# Reshaping a minibinder for a DUF2218 protein

Our target is a DUF2218 domain-containing protein from Alphaproteobacteria, possibly a single domain of it: MTKTIATVPTEHGWKYVQQLCKHWSHKLEVDLGDQKGTVKFDNAIAVMTCDEAGLTVTIEAESEDLLERFKGVVSSHLDRFAFREAPLPFDWKPA

Our starting binder has 84 residues: SRAERFAEMKMEFAREQFREAETPEQKRLVMRFAREDFADFVNFLEARIREEGSGQAPAQLAQIAEFRRRFDELMAELEREAAQ

Folding the sequences together gives this model.
């Protein structure tokens, strides 16, 4: 398993998390908690949390190739929801 | 039905995003994203129905066709509003 993390300074993170989870709710296992959303892909999991620093996205995947793919999938969808402030400044770091 | 609830949720989301868009370019982007999202959704449903192959498949596919028609009507409505 390999991991990456990014924190995006946005005031609207909780809104975007809810939108992303609802977007995939018809076909993926998703969970919404208090300021937290989880999306389970086949070979990866995205965990998104919100606080005063903004939106934090953690992705864990079975390989580096999958990790790179899901970084793109998650960031591109969040950018769609954040159309007024996109592109979001994802600064992915190893976790 | 569960499928109908998801279809309604996606149409309502498209209306919300359109209402929040402030410029003509943002409205066009929102409608493009909505079309792509709805297409992926209905394609997913149709694939599942055909893979299952139950006797209810004709009725289920007819329901999906109705979702497409309602969505097309929504998009036409929003396009008219964007042109004002």
């Amino acid at each position: 398993m390999t991991k990456t993390i990014a924190t995006v300074p946005t005031e609207h993170g909780w809104k975007y998390v809810q939108q992303l989870c609802k977007h995939w709710s018809h076909k993926l296992e998703v969970d919404l908690g208090d300021q937290k959303g989880t999306v389970k892909f086949d070979n990866a999991i995205a965990v998104m949390t919100c606080d005063e620093a903004g939106l934090t996205v953690t992705i864990e995947a079975e390989s580096e190739d999958l990790l790179e793919r899901f970084k793109g999938v998650v960031s591109s969808h969040l950018d769609r929801f954040a159309f007024r402030e996109a592109p979001l400044p994802f600064d992915w770091k190893p976790a | 039905s569960r499928a109908e609830r998801f279809a309604e949720m996606k149409m309502e989301f498209a209306r919300e995003q359109f209402r929040e868009a402030e410029t003509p370019e943002q409205k066009r982007l929102v409608m493009r994203f909505a079309r792509e999202d709805f297409a992926d959704f209905v394609n997913f449903l149709e694939a599942r129905i055909r893979e299952e192959g139950s006797g209810q498949a004709p009725a289920q596919l007819a329901q999906i066709a109705e979702f497409r028609r309602r969505f097309d009507e929504l998009m036409a409505e929003l396009e008219r509003e964007a042109a004002q």

Let's look at the site. The target's helices present Lys15, Gln19, Lys22, His23, Ser25, Arg80 and Phe81, and its loops add His26, Lys27, Phe83 and Arg84. The binder meets this surface with its first two helices and the loop between them.

All the structures here are computed, and every effect on binding is a prediction drawn from a modelled interface, with nothing measured. Each trial applies a set of replacements to the current lead, the best design up to that point.

## The middle of the interface

We begin with Phe13Met and Ile64Val, and predicted affinity is essentially unchanged. Binder Phe13, in helix 1, rests against target Gln19 and Phe81. The more flexible methionine keeps Gln19 and trades Phe81 for target Lys22, while binder Gln17 loses its hydrogen bond to Gln19. Position 64, in helix 3, makes no lasting target contact either way. We keep the starting design.

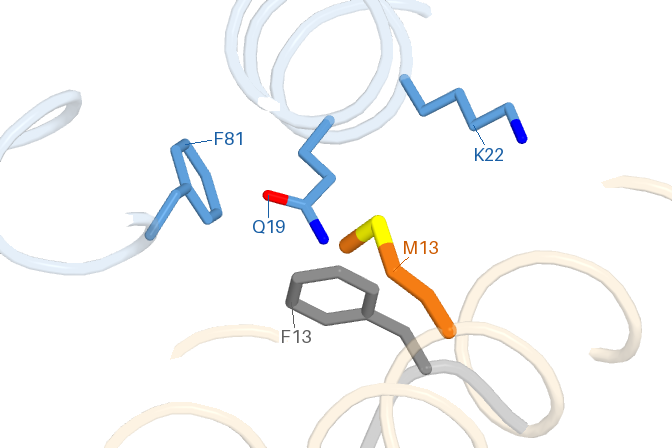
Phe13Met beside target Gln19, Lys22 and Phe81, with the old side chain gray, the new one orange and target residues blue, as in all close-ups. These views use one predicted model apiece and draw its polar contacts as dashes; some don't hold up in repeat predictions, and the text doesn't count them.

Next come Phe13His, Glu36Pro and Phe44Met. Predicted affinity decreases sharply, and no reliable bound arrangement emerges. In the current lead, binder Glu36 forms a salt bridge with target Arg80, and binder Phe44 lies against target His26 and Lys27. Proline removes the charge and may distort helix 2, though the other replacements could also contribute.

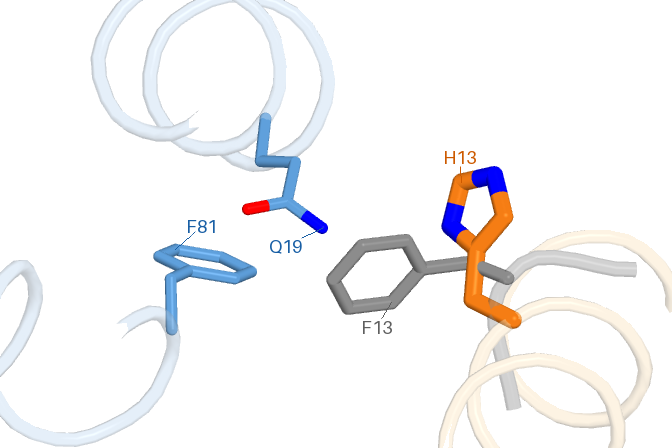
Phe13His with target Gln19 and Phe81.

The third trial combines Phe13Met, Arg28Ala and Asp40Glu, and predicted affinity increases. Binder Met13 behaves as before, again with the loss of Gln17's hydrogen bond, and position 28 stays off the interface. In helix 2, Asp40 has no steady partner, whereas the longer glutamate hydrogen-bonds to target His26 and both packs against and forms a salt bridge with target Lys27. That reach is a plausible explanation, although it is not isolated. All three replacements enter the current lead.

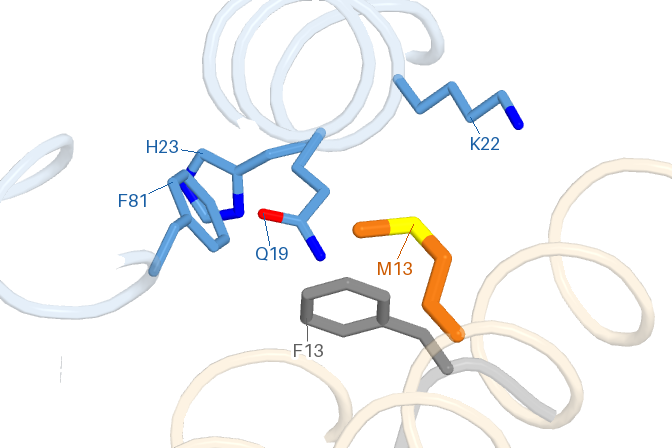
Phe13Met with target Gln19, Lys22, His23 and Phe81.

## Around target His23, His26 and Lys27

Now take Gln17Phe, Glu40Lys and Phe44Leu, a combination expected to hurt badly. In the current lead, binder Gln17 touches target Phe83, and binder Glu40 and Phe44 engage His26 and Lys27. The variant cannot be placed with confidence. A lysine facing target Lys27 could be repelled, but we also have a new ring at 17 and a missing one at 44.

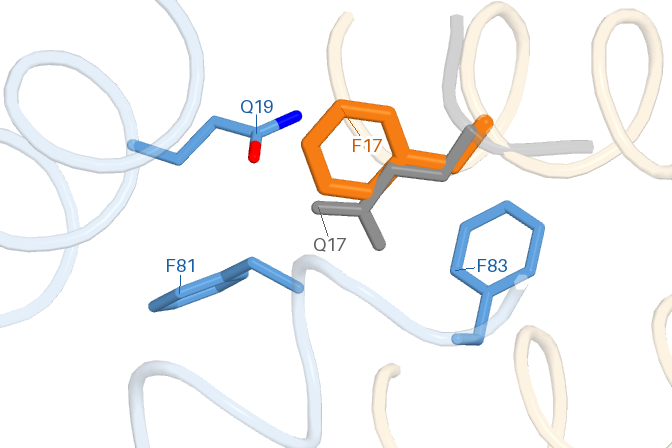
Gln17Phe overlaid on the earlier design's pose, with target Gln19, Phe81 and Phe83.

With Phe6Thr and Phe41Asn, predicted affinity decreases steeply, and the binding mode is again uncertain. Binder Phe6, in helix 1, covers target Ser25 and His26, and binder Phe41 meets His26 from helix 2. Small polar side chains probably cannot supply the broad surface those rings offer the histidine.

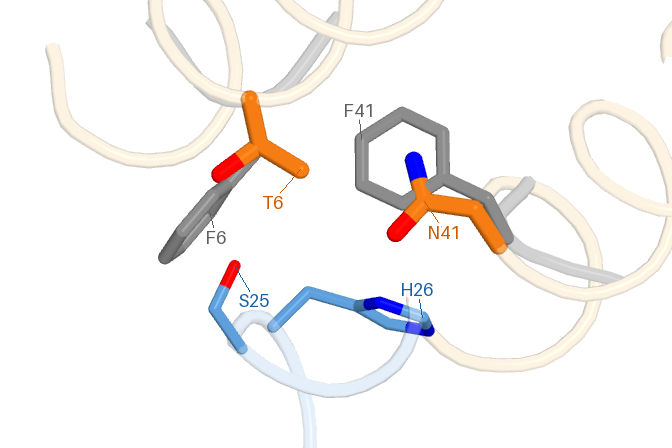
Phe6Thr and Phe41Asn overlaid on the earlier design's pose, with target Ser25 and His26.

The sixth trial, Met9Gln, Asp37Gly and Glu40Asp, is expected to hurt. Binder Gln9 preserves methionine's packing on target Lys22 and adds a hydrogen bond to Ser25. Binder Lys10 gains hydrogen bonds to target His26 and the Lys22 backbone. However, Gly37 all but gives up target His23, which Asp37 packs against and hydrogen-bonds to, and Asp40 retains only the Lys27 salt bridge. Glycine may also loosen helix 2. Extra hydrogen bonds, you see, guarantee nothing.

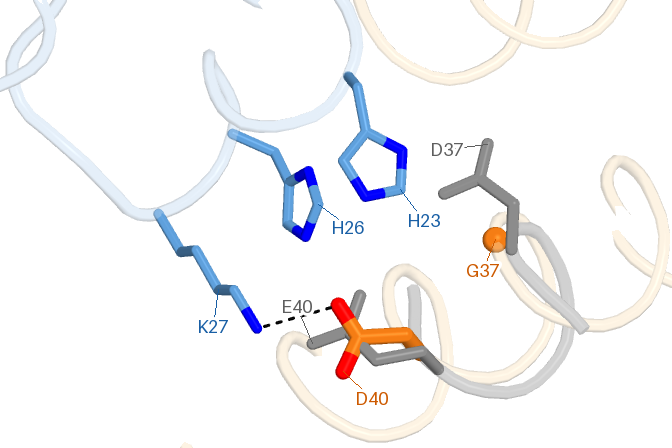
Glu40Asp and Asp37Gly with target His23, His26 and Lys27.

What about Lys10Arg, Ala21Val and Glu40Gln? Predicted affinity decreases greatly, leaving no dependable complex to inspect. Binder Lys10 normally lies along target His26 and hydrogen-bonds to the His23 backbone, while Ala21, in the binder's loop, sits against target Phe83. Larger groups may fit poorly at either spot, and Gln40 has no charge to offer target Lys27.

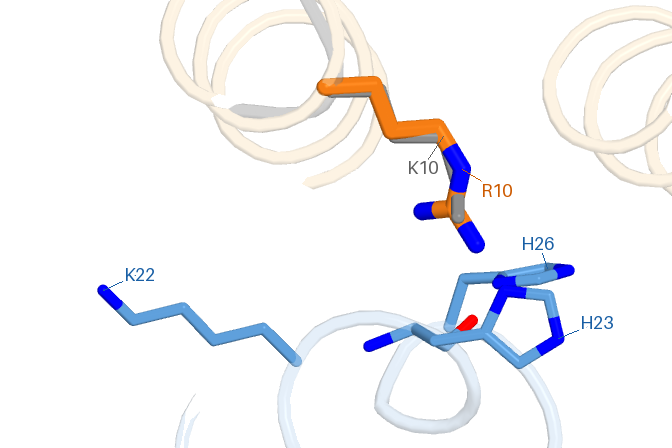
Lys10Arg overlaid on the earlier design's pose, with target Lys22, His23 and His26.

## The binder's loop and its flanking helices

Phe6Asn, Lys10Met and Glu20Leu together are expected to hurt severely, and their docking is unresolved. The binder gives up its ring beside target Ser25 and His26, its amine for the His23 backbone, and the acid at the end of helix 1 that pairs with target Lys15. We cannot separate these losses.

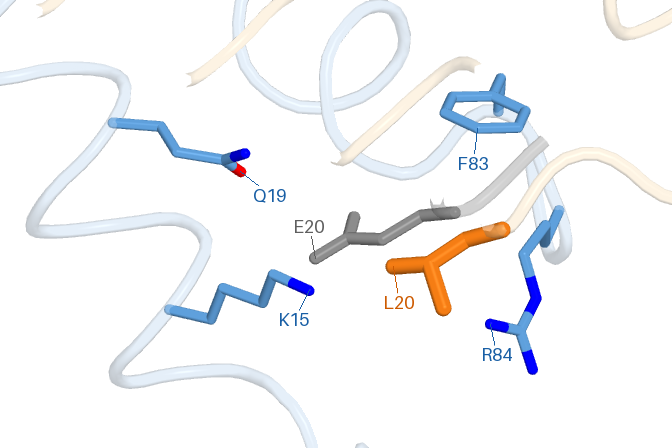
Glu20Leu with target Lys15, Gln19, Phe83 and Arg84.

Then we try Glu20Ile, Glu22Gln and Asp37Asn, and see a large decrease in predicted affinity. Binder Ile20 only grazes target Lys15, Phe83 and Arg84, with no salt bridge. Binder Gln22 loses the packing and charge pairing that Glu22 has with Arg84, and Asn37 touches target His23 without the hydrogen bond. The binder shifts, and its Glu40 loses both the His26 hydrogen bond and the Lys27 bridge. Removing so much negative charge probably suits this basic site poorly.

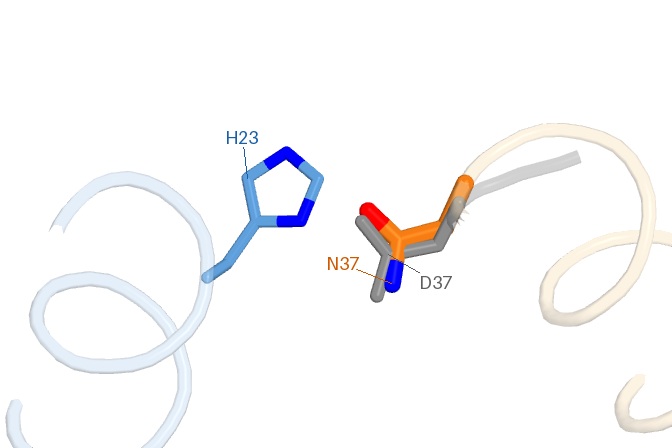
Asp37Asn with target His23.

For Phe33Met and Glu40Ala, predicted affinity holds about level, so the current lead stays. In helix 2, methionine takes over phenylalanine's packing on target Arg80. Ala40 lets go of target His26 and Lys27, while binder Lys10 gains a hydrogen bond to His26, Glu20 packs against target Lys15, and Gln17 leaves target Phe83. This tempers our reading of the third trial: Glu40's contacts are dispensable, at least in this company.

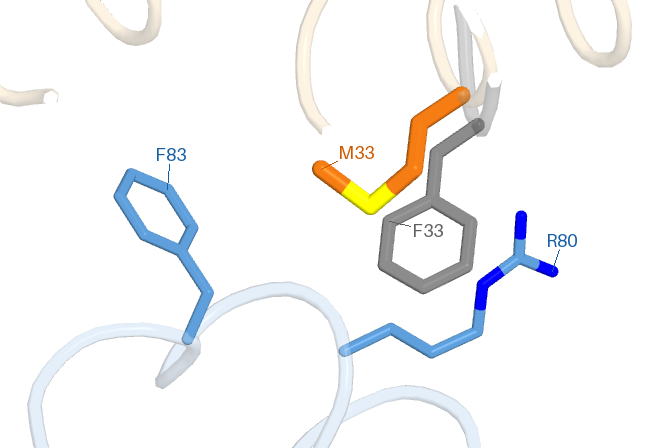
Phe33Met with target Arg80 and Phe83.

The eleventh trial brings Glu22Tyr, Glu36Gln and Phe41Ile. Predicted affinity decreases heavily, without a convincing placement. The binder loses the acids that pair with target Arg84 and Arg80, along with a ring against His26, and any of these could matter.

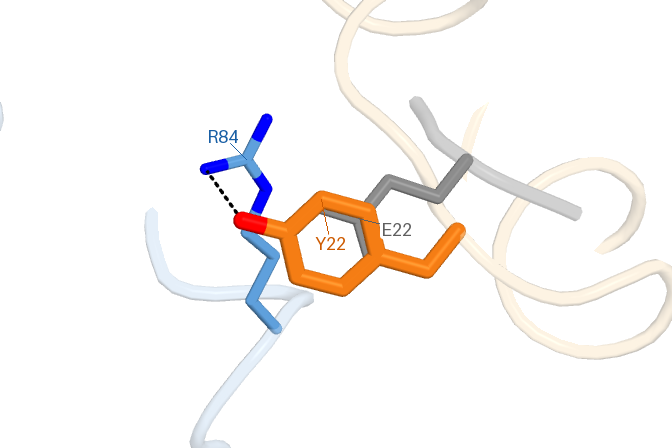
Glu22Tyr with target Arg84.

Lys10Ile, Glu20Lys and Phe44Tyr are expected to hurt a great deal, and no trustworthy arrangement appears. Isoleucine cannot make binder Lys10's hydrogen bond to the target His23 backbone. Lys20 would face target Lys15 with a like charge, and Tyr44 adds a hydroxyl near target His26 and Lys27.

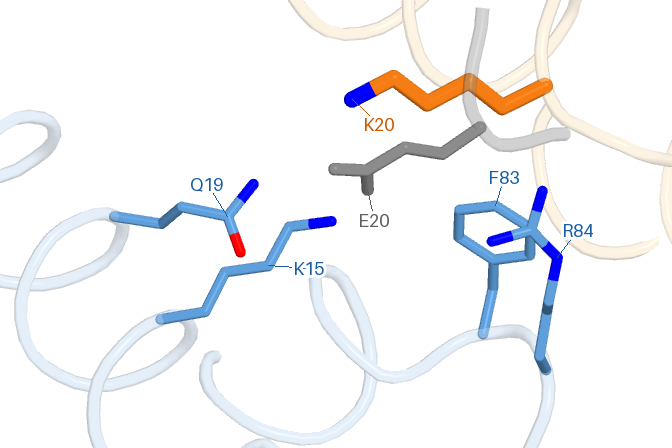
Glu20Lys with target Lys15, Gln19, Phe83 and Arg84.

Pair Gln26Leu with Glu40Ala, and predicted affinity decreases sharply. Binder Leu26, in helix 2, still rests on target Phe83, as glutamine does. Ala40 again loses target His26 and Lys27, binder Gln17 leaves Phe83, and binder Glu22 stops packing on target Arg84. Since Glu40Ala is tolerated alongside Phe33Met, suspicion falls on the leucine, though the contacts hardly explain so large an effect.

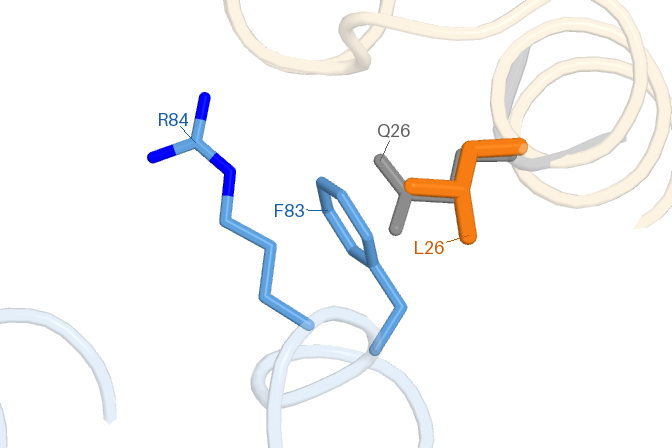
Gln26Leu with target Phe83 and Arg84.

## The two ends of the site

Our next pair, Phe6Tyr and Glu20Gln, is expected to hurt. Binder Tyr6 keeps the packing on target Ser25 and His26 and adds a hydrogen bond to the Ser25 backbone. At the other end, binder Gln20 merely brushes target Lys15, Gln19, Phe83 and Arg84, and binder Gln17 loses Phe83. The missing Lys15 salt bridge is the likelier cost, consistent with every other replacement at 20.

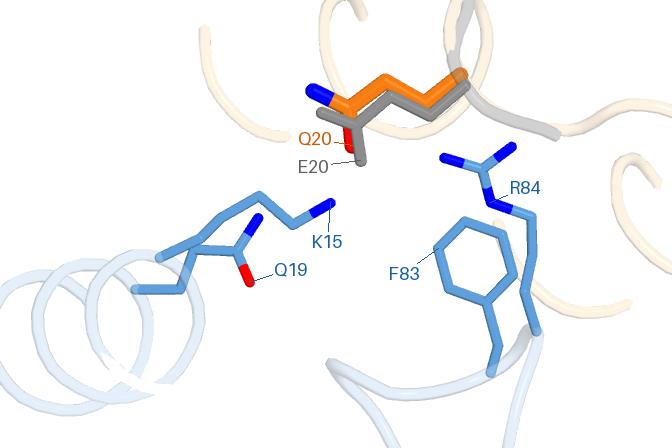
Glu20Gln with target Lys15, Gln19, Phe83 and Arg84.

Now consider Phe6Leu, Phe41Leu and Phe44Leu. The decrease in predicted affinity is large. Yet each leucine still touches target His26, and Leu44 keeps Lys27, although Leu6 loses Ser25. Elsewhere, binder Lys10 gains a hydrogen bond to His26, Glu20 packs on target Lys15, and Gln17 leaves target Phe83. With so much contact preserved, I infer that the size or flatness of the rings matters beyond simple hydrophobicity.

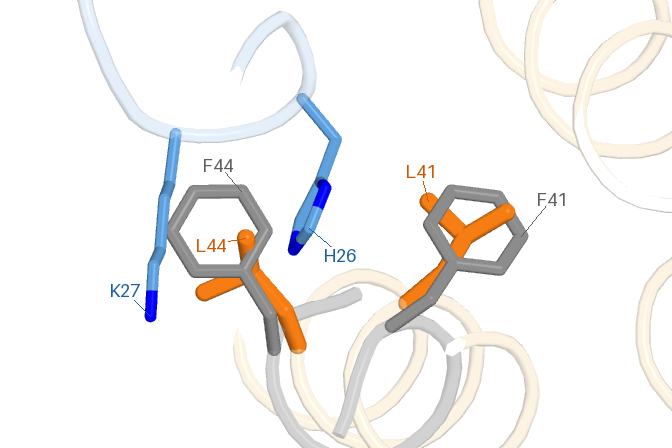
Phe44Leu and Phe41Leu with target His26 and Lys27.

## Along binder helix 2

With Lys10Tyr, Gln26Ile and Glu36Gln, predicted affinity decreases drastically and the complex is poorly defined. A bulky ring replaces the slender lysine by target His23 and His26, a branched side chain arrives at target Phe83, and target Arg80 loses its acidic partner. No single cause stands out.

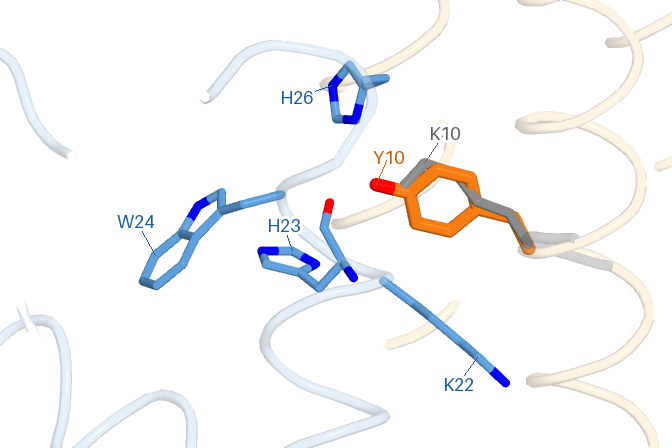
Lys10Tyr overlaid on the earlier design's pose, with target Lys22, His23, Trp24 and His26.

Ala21Met and Glu36Arg are expected to hurt substantially, with no secure fit found. Methionine may crowd target Phe83 where alanine tucks in, and binder Arg36 would confront target Arg80 with another positive charge.

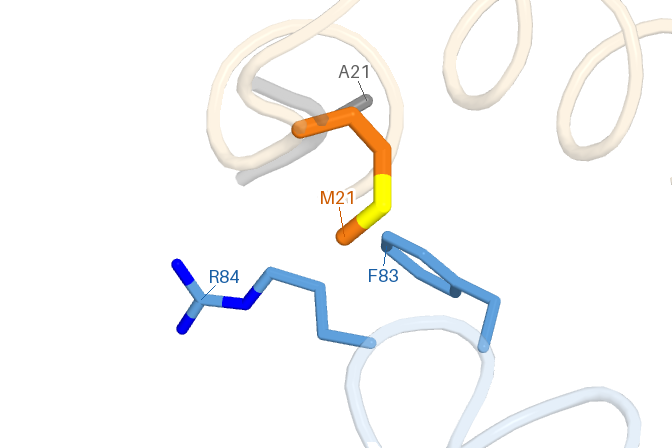
Ala21Met overlaid on the earlier design's pose, with target Phe83 and Arg84.

Now take Asp37Ala and Arg48Gln, which are expected to help. Binder Ala37 gives up the hydrogen bond to target His23 and scarcely touches it, and position 48 has no steady target contact before or after. Binder Lys10 gains a hydrogen bond to target His26, while Gln17 leaves target Phe83. The contacts do not settle the reason. Alanine favors a helix more than aspartate, asparagine or glycine does, and Gln48 removes positive charge from a binder facing a basic site. Both replacements are carried forward.

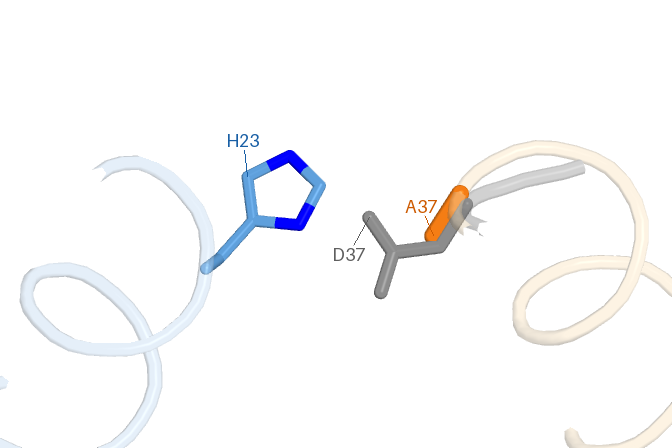
Asp37Ala with target His23.

## What this target wants

The best design overall carries Phe13Met, Arg28Ala, Asp37Ala, Asp40Glu and Arg48Gln: SRAERFAEMKMEMAREQFREAETPEQKALVMRFAREAFAEFVNFLEAQIREEGSGQAPAQLAQIAEFRRRFDELMAELEREAAQ

Its predicted affinity is higher than at the start, and its interface is modelled with confidence.

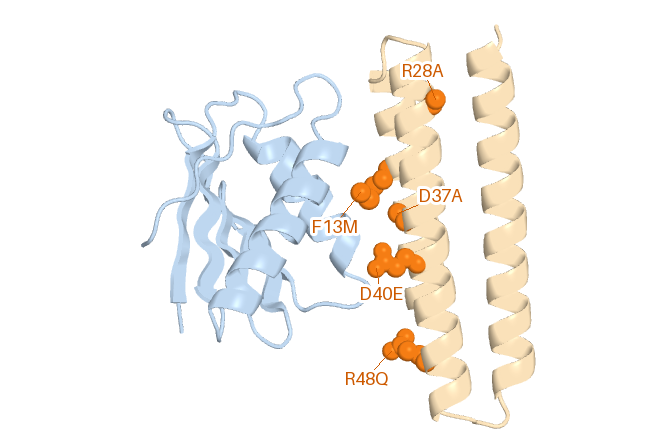
The whole final complex, with the target pale blue, the binder pale orange and side chains that differ from the start as orange spheres.

Because replacements come in groups, our lessons are inferences. The predictions favor aromatic rings at binder positions 6, 41 and 44 around target His26, with binder Lys10 hydrogen-bonding to that histidine and the His23 backbone. They also favor acids facing the target's basic residues: binder Glu20 at Lys15, Glu22 at Arg84 and Glu36 at Arg80. Binder Glu40 pairs with target Lys27 but appears less essential.

Against target Phe83, the favored binder residues are a small Ala21 and a polar Gln26, beside the untested Val30. Binder Met9 packs on target Lys22. Positions 13 and 33 appear to accept phenylalanine or methionine, and 37 can be alanine, with no hydrogen bond to target His23.

What the predictions disfavor is neutralizing or reversing the acids at 20, 22 and 36, shrinking the rings around target His26, replacing binder Lys10, enlarging Ala21, making position 26 hydrophobic, or putting proline or glycine into helix 2.